Nanobody variants against a helical surface of BetI

An arginine, long and positively charged, stood out among the many alanines of a helical site on the HTH-type transcriptional regulator BetI, the target of this nanobody (VHH). The structures and binding effects described here all came from computation, and none should be taken as an experimental finding.

Target sequence: MDAASTDQPHDGARPRVRKTPEERRAEVAAAAREIAREQGLDTLTLRAVAAHMGVAPGLVAHYIPSMDDLVAEAFGSLVAEELSDVVAVIARVDAPRERLARLLDTLLDGSRVDITQVWVQGWAMGARNEALAARVRTEMDDWQAAIAAEIRRGIDRGEFAPGDAATTAGHLLAMIDGLNAHSLVRWTAVPHPARLLDLLL

Starting nanobody: QVQLVESGGGLVQVGGSLRLSCVVSGSIKIIPLIGWYRQAPGKRREMVADIASSGDINYAGSVKGRFTISRDNAKKTSYLQMNNVKPEDTGVYYCRLVNILEYWGQGTQVTVSS

Here is the predicted structure of the unmutated complex.
């Protein structure tokens, strides 16, 4: 039988199991995330979410304090998953230099174009959406911390030159971000990533 | 701040089964990788199994087909189901969690008796 819908407010058809507010919010968040990944963060609107879910926009608006917050959450969900995936990959490698090489290879191999686009849109759209800007800063802090931890491990084991791991991580993150952003428009004149580790030694 | 507590160790007869649990506490929302290592007397600690947040699983060859790793993200818990245990499975089993940092549990003893 067909699902009940708000565009067709017939009393009949059939009873539906009532979802909790938490389940509704989860559905909205999942739809927003899928739209952001498939179509772009900049296409995320109440109407797009409602259409994706097959419901009236008023239902969606009920569960969203603001679209700015939903955009920020969709961004954060996608990029936090990226960090988790990369951490899991390098966690299976023991040597600090090899872990950093694997991190760079994973981030710069061109396989994550959809997430790179989300990052670029986050930086651009964050100029006009403070909830998004704050979330972008949080996720960048997490990336810097992850890279700094690996650099610190290498310093502590005598594999990397002494120095400020957090600052070095920040510079490396900026280079990764720049190289990935350039690749979106197929500008790849600069040789990639094994040489970055040589500079750390 | 992040702590790992293993449980479920003990004596088990050859061919028997045992289920280990690792409960993660502290301020952590996403667990990128969680798994199990073991150390037999006189031997180095070795990987047994791990499972990534993506669901990707890795097993040591010596346990493949006999052990099953799983995780419950809502409960922040990893399980190691040990079936058809052998004397060589005897040792201290350690939970390992990796996020930005690496964390280890205190270990739980598993002893396989004939």
């Amino acid at each position: 039988m067909d699902a009940a819908s708000t565009d067709q407010p017939h009393d009949g058809a059939r009873p539906r199991v009532r979802k909790t507010p938490e389940e509704r919010r989860a559905e909205v968040a999942a739809a927003a995330r899928e739209i952001a990944r498939e179509q772009g963060l900049d296409t995320l609107t109440l109407r797009a979410v409602a259409a994706h879910m097959g419901v009236a926009p008023g239902l969606v608006a009920h569960y969203i304090p603001s679209m700015d917050d939903l955009v920020a959450e969709a961004f954060g969900s996608l990029v936090a998953e990226e960090l988790s995936d990369v951490v899991a990959v390098i966690a299976r490698v023991d040597a600090p230099r090899e872990r950093l090489a694997r991190l760079l290879d994973t981030l710069l191999d061109g396989s994550r174009v959809d997430i790179t686009q989300v990052w670029v849109q986050g930086w651009a759209m964050g100029a006009r959406n403070e909830a998004l800007a704050a979330r972008v800063r949080t996720e960048m802090d997490d990336w810097q911390a992850a890279i700094a931890a690996e650099i610190r491990r290498g310093i502590d084991r005598g594999e990397f030159a002494p120095g400020d791991a957090a600052t070095t991580a920040g510079h490396l993150l900026a280079m990764i971000d720049g190289l990935n952003a350039h690749s979106l428009v197929r500008w790849t004149a600069v040789p990639h990533p094994a040489r970055l580790l040589d500079l750390l030694l | 701040q992040v702590q790992l507590v293993e449980s479920g160790g003990g004596l088990v007869q050859v061919g028997g089964s045992l289920r280990l649990s690792c409960v993660v506490s502290g301020s952590i929302k996403i667990i990128p990788l969680i798994g199990w290592y073991r150390q037999a007397p006189g031997k180095r600690r070795e990987m047994v199994a791990d499972i990534a947040s993506s669901g990707d699983i890795n097993y040591a060859g010596s346990v493949k087909g006999r052990f099953t790793i799983s995780r419950d993200n809502a409960k922040k818990t990893s399980y190691l189901q040990m079936n058809n245990v052998k004397p060589e499975d005897t040792g201290v089993y350690y939970c390992r969690l990796v996020n930005i940092l690496e964390y280890w549990g205190q270990g739980t003893q598993v002893t396989v008796s004939s």

Residues were numbered sequentially along each chain, without an antibody numbering scheme. The arginine was the target's R92, on a helical stretch that also presented S84, D85, V87, A88 and A91. Each variant was made from the best design so far, called the template, and compared with it.

The first variant combined D50->E and N58->Q in the binder's CDR2. D50 had formed a salt bridge with the target's R92, which N58 only grazed. The complex with this variant was predicted to hold together far less tightly than the template's, and no reliable binding pose emerged. Glutamate keeps the charge but carries it farther out, which may have misaligned the salt bridge, though this variant alone could not separate the changes.

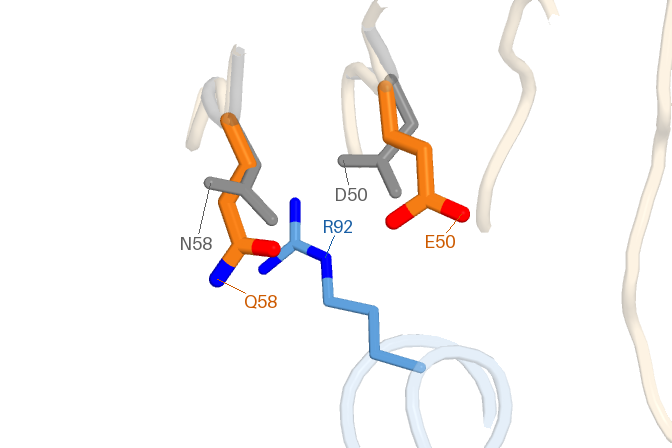
D50->E and N58->Q overlaid on the template's pose near R92, with old side chains in gray, new ones in orange and target residues in blue. Here and below, any dashes link polar atoms that lie close in one sampled model; a bond that most other predictions lack is treated as absent in the text.

N58->Q was next paired with S54->N, also in CDR2. S54 had lain at the edge of the target's D85, and N58 at the edge of R92. After these changes, the binder showed a predicted gain in affinity, and it became the template. N54 still only brushed D85, while the longer Q58 now rested against R92. That added packing was a plausible source of the gain, although neither change was tested alone. The result also made D50->E the likelier cause of the earlier loss.

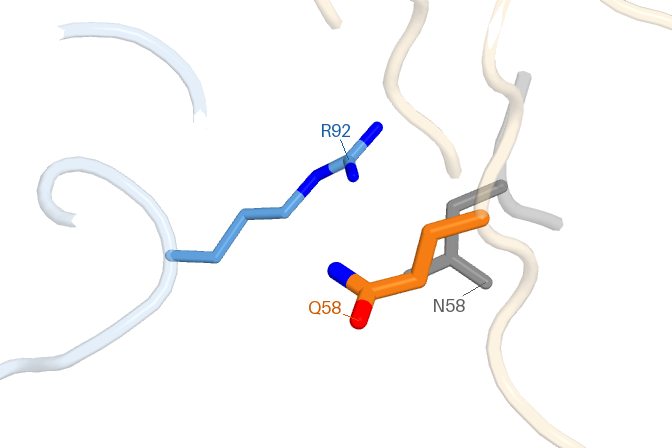
N58->Q beside the target's R92.

N54->R replaced the binder's new asparagine, which had only slight contact with the target's D85. Carrying it, the binder was predicted to bind far worse than the template. R54 lay against the target's E81 and D85 and formed salt bridges with them, so the contacts did not explain the loss. Exposed salt bridges can fail to repay the cost of shedding water and immobilizing a long side chain, and that may have applied here.

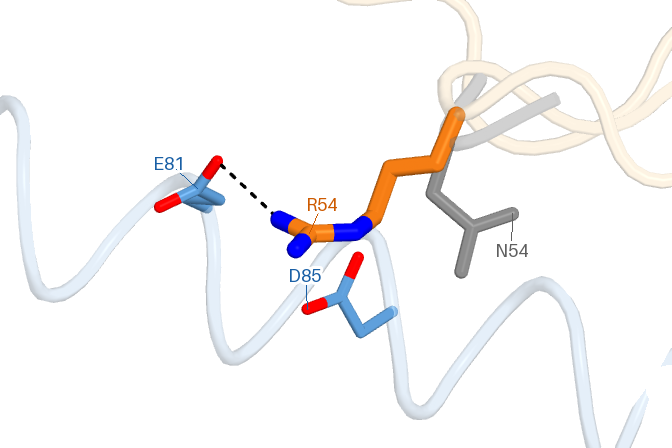
N54->R with the target's E81 and D85.

Another variant joined P32->T in CDR1 to I100->W in CDR3. P32 had sat against the target's S84 and V87, and I100 against its A145 and A146. The changes left the modelled hold on the target much looser, with no dependable pose. Threonine gives up the rigidity of proline, and tryptophan needs far more room than isoleucine, so either could have disturbed a close fit.

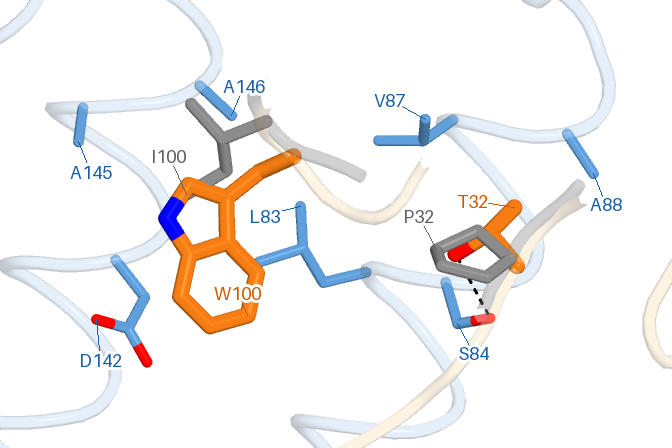
P32->T and I100->W among the target's L83, S84, V87, A88, D142, A145 and A146.

P32->Y put an aromatic ring where the binder's proline had met the target's S84 and V87. The resulting complex was computed to be less tight than the template's. Y32 kept those partners and reached the target's L83. Elsewhere, the binder's I100 picked up the target's D142, and the binder's E102 formed a salt bridge with the target's R153. The added contacts did not account for the loss, but the compact proline may have shaped and seated CDR1 better than a large ring could.

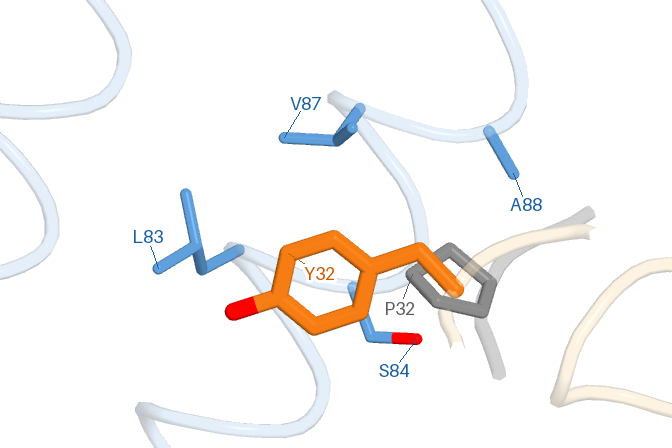
P32->Y with the target's L83, S84, V87 and A88.

A52->P and D56->F were made together in CDR2. A52 had lightly touched the target's A88 and R92, while D56 held R92 through a salt bridge and a backbone hydrogen bond. Predicted affinity fell far below the template's, and the binder could not be placed with confidence. Phenylalanine cannot supply the salt bridge, and proline may have distorted the loop, but their shares in the loss were unknown.

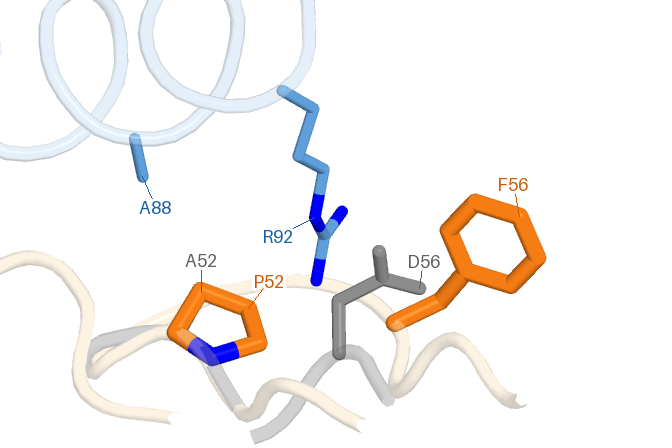
A52->P and D56->F overlaid on the template's pose near the target's A88 and R92.

L101->D changed a residue of the binder's CDR3 that had no lasting contact with the target. With this change, the binder was expected to bind better than the template, and it became the new template. D101 made no lasting contact either, so the interface offered no direct explanation. Aspartate may have suited a solvent-facing position better than leucine, or complemented the target's positive charges from a distance.

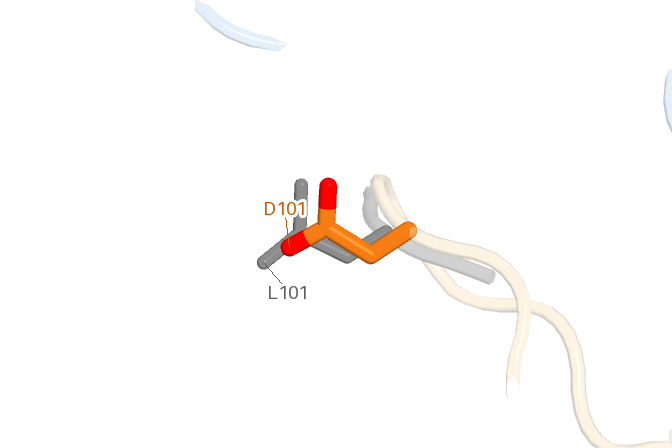
L101->D, with no target residue near enough to be drawn.

The next variant carried L33->K in CDR1 and S53->N in CDR2. L33 had nestled against the target's A88, A91 and R92, and S53 had hydrogen-bonded to its S84. The pair left the predicted grip far weaker than the template's, and no convincing pose was found. Lysine would bring a positive charge to a mostly nonpolar patch beside R92, and asparagine might not reproduce the serine's short hydrogen bond. Either could have been responsible.

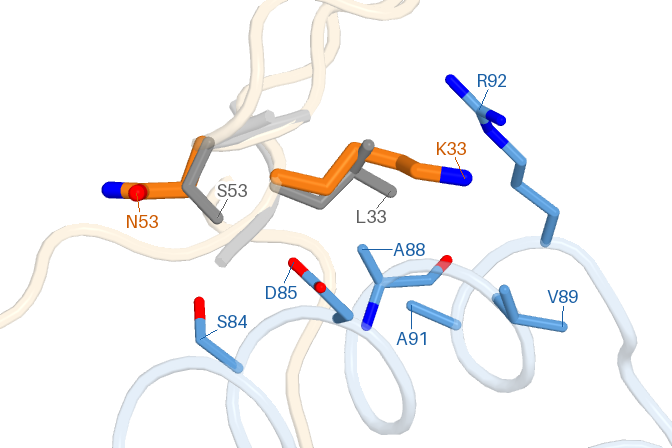
L33->K and S53->N overlaid on the template's pose, with the target's S84, D85, A88, V89, A91 and R92.

D50->R and D56->Y replaced the binder's aspartates that had been salt-bridged to the target's R92. This complex was modelled as far less tight than the template's, without a settled pose. The changes removed the negative charge around R92 and set another arginine next to it, probably turning attraction into repulsion.

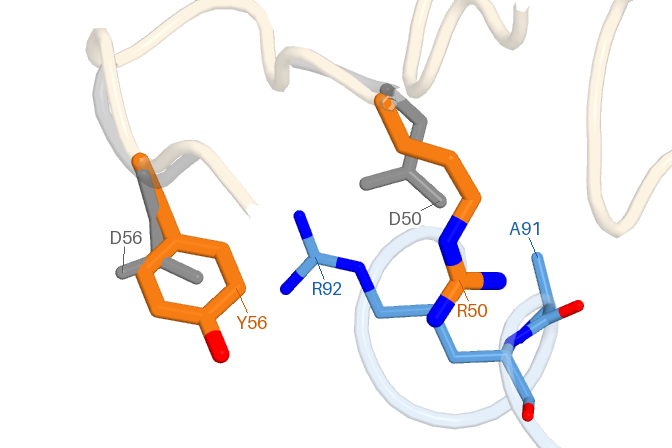
D50->R and D56->Y overlaid on the template's pose near the target's A91 and R92.

D50->R was then made alone, changing one salt-bridge partner of the target's R92 while the binder kept D56. A large loss of affinity was predicted, again with no reliable pose. Reversing the charge at position 50 was therefore enough for a large loss, and D56 apparently could not compensate.

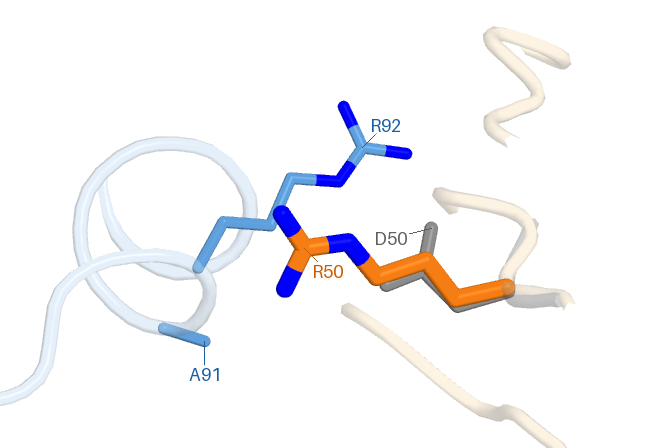
D50->R overlaid on the template's pose beside the target's A91 and R92.

L33->A was combined with N54->R. The binder's L33 had covered the target's A88, A91 and R92, and N54 had skimmed its D85. Carrying both, the binder was computed to bind far worse, and its position on the target was uncertain. Alanine would probably leave a gap where leucine had been. However, N54->R had already been very unfavorable alone, so the cost of shortening L33 could not be read from this variant.

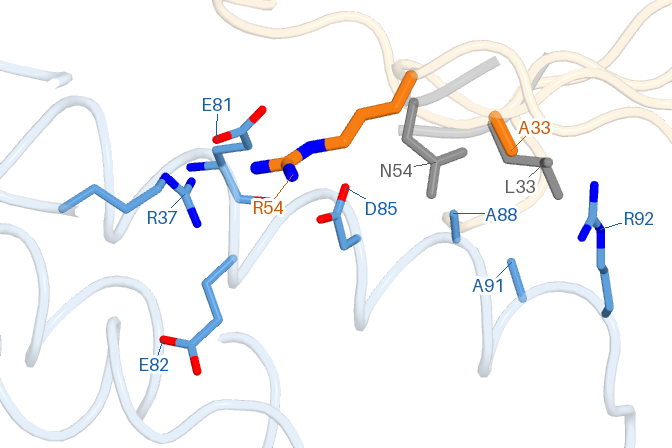
L33->A and N54->R overlaid on the template's pose, with target residues including E81, D85, A88, A91 and R92.

R96->M altered the base of the binder's CDR3. R96 had donated a hydrogen bond to the backbone of the target's A91, while lying close to the like charge of the target's R99. The change left the predicted hold looser than the template's. M96 had no persistent contact with the target, which suggested that the hydrogen bond had been worth more than relief from the repulsion.

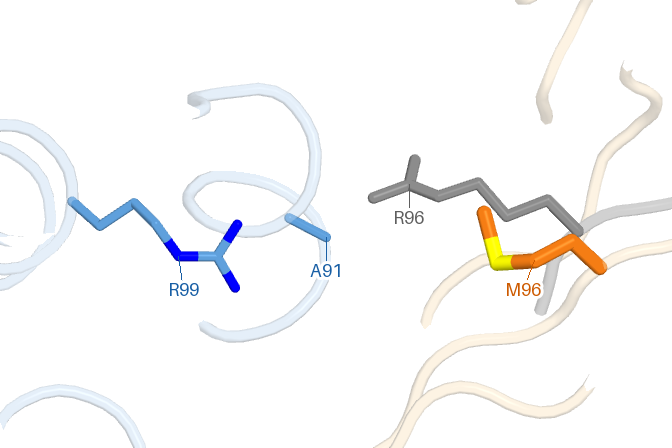
R96->M near the target's A91 and R99.

D50->G and S53->H came together in CDR2, where D50 had paired with the target's R92 and S53 had hydrogen-bonded to its S84. The complex was predicted to be much less tight than the template's, and no trustworthy pose resulted. Glycine has no side chain to offer R92, and histidine may have been too large for the serine's place. Their effects were not separated.

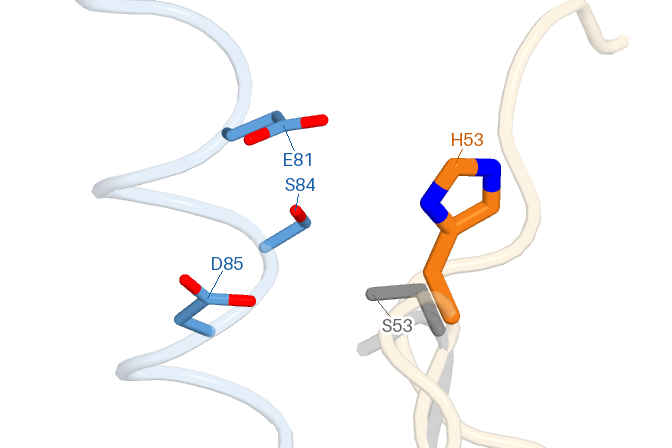
S53->H with the target's E81, S84 and D85.

P32->F again replaced the binder's proline that had rested on the target's S84 and V87. After this change, computed affinity dropped far below the template's. Like tyrosine, F32 kept those partners and added the target's L83, while the binder's I100 gained the target's D142 but lost its A146. The shifts at I100 with both aromatics suggested that bulk at position 32 altered how the whole binder sat, though they did not clearly explain why phenylalanine cost more.

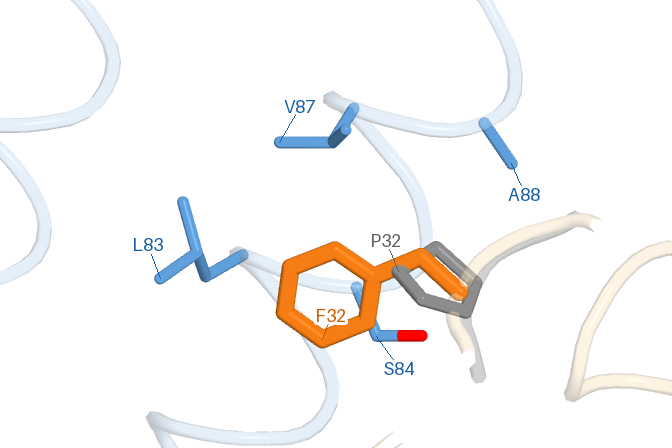
P32->F with the target's L83, S84, V87 and A88.

A52->L enlarged a CDR2 side chain that had just reached the target's A88 and R92. With it, the binder was predicted to bind far worse than the template, and no pose could be assigned with confidence. Light contact evidently need not mean spare room, and leucine may have crowded the helix or the binder residues gathered around R92.

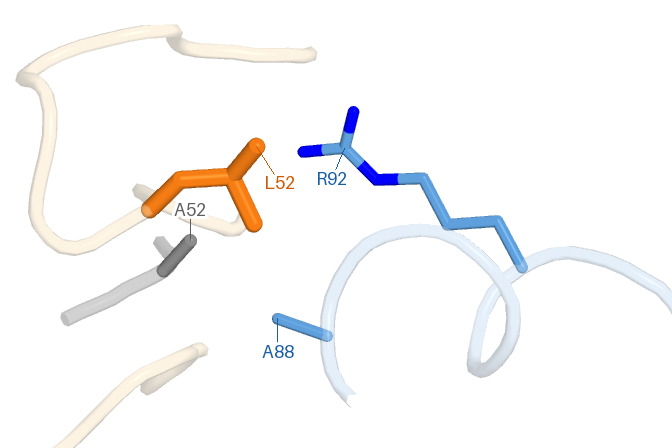
A52->L beside the target's A88 and R92.

D50->Y exchanged the binder's aspartate, salt-bridged to the target's R92, for a neutral aromatic. It left the modelled hold far looser, with no credible pose. Tyrosine can stack against arginine, but that apparently did not replace the salt bridge. Together with the glutamate, arginine and glycine variants, this suggested that position 50 needed both a negative charge and a short reach.

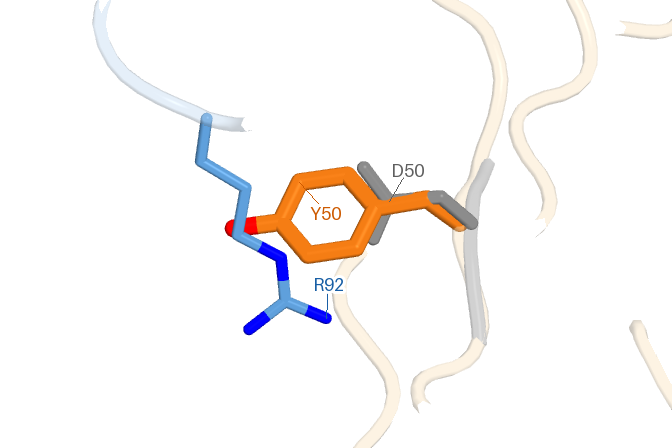
D50->Y overlaid on the template's pose beside the target's R92.

The best design overall carried S54->N, N58->Q and L101->D. It was predicted to bind far better than the starting nanobody, with moderate confidence in the modelled interface.

Final nanobody: QVQLVESGGGLVQVGGSLRLSCVVSGSIKIIPLIGWYRQAPGKRREMVADIASNGDIQYAGSVKGRFTISRDNAKKTSYLQMNNVKPEDTGVYYCRLVNIDEYWGQGTQVTVSS

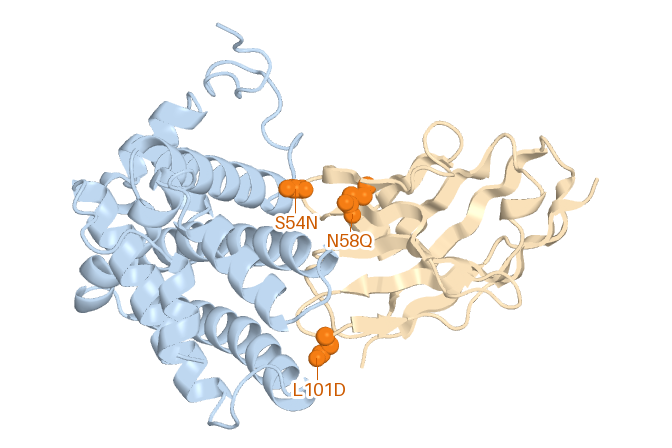
The whole final complex, with the target in pale blue, the binder in pale orange and the side chains that differ from the start as orange spheres.

The predictions favored a binder organized around the target's R92, with short acidic side chains at binder positions 50 and 56 and a glutamine at 58 lying against the arginine. The evidence was strongest for D50, since D56 was only ever changed alongside another residue. Along the same helix, they favored the binder's compact P32 on S84 and V87, a small residue at 52, and R96 donating a hydrogen bond to the backbone of A91. Away from direct contact, aspartate was preferred to leucine at binder position 101.

The favored design also kept the binder's S53 hydrogen-bonded to the target's S84, and aliphatic side chains on the target's alanines: L33 on A88 and A91, V98 on A91, and I100 on A145 and A146. None of these binder residues was tested in isolation. The predictions argued against replacing D50, adding bulk at 32 or 52, removing the hydrogen bond at 96, or placing arginine at 54, even where a larger side chain made new contacts.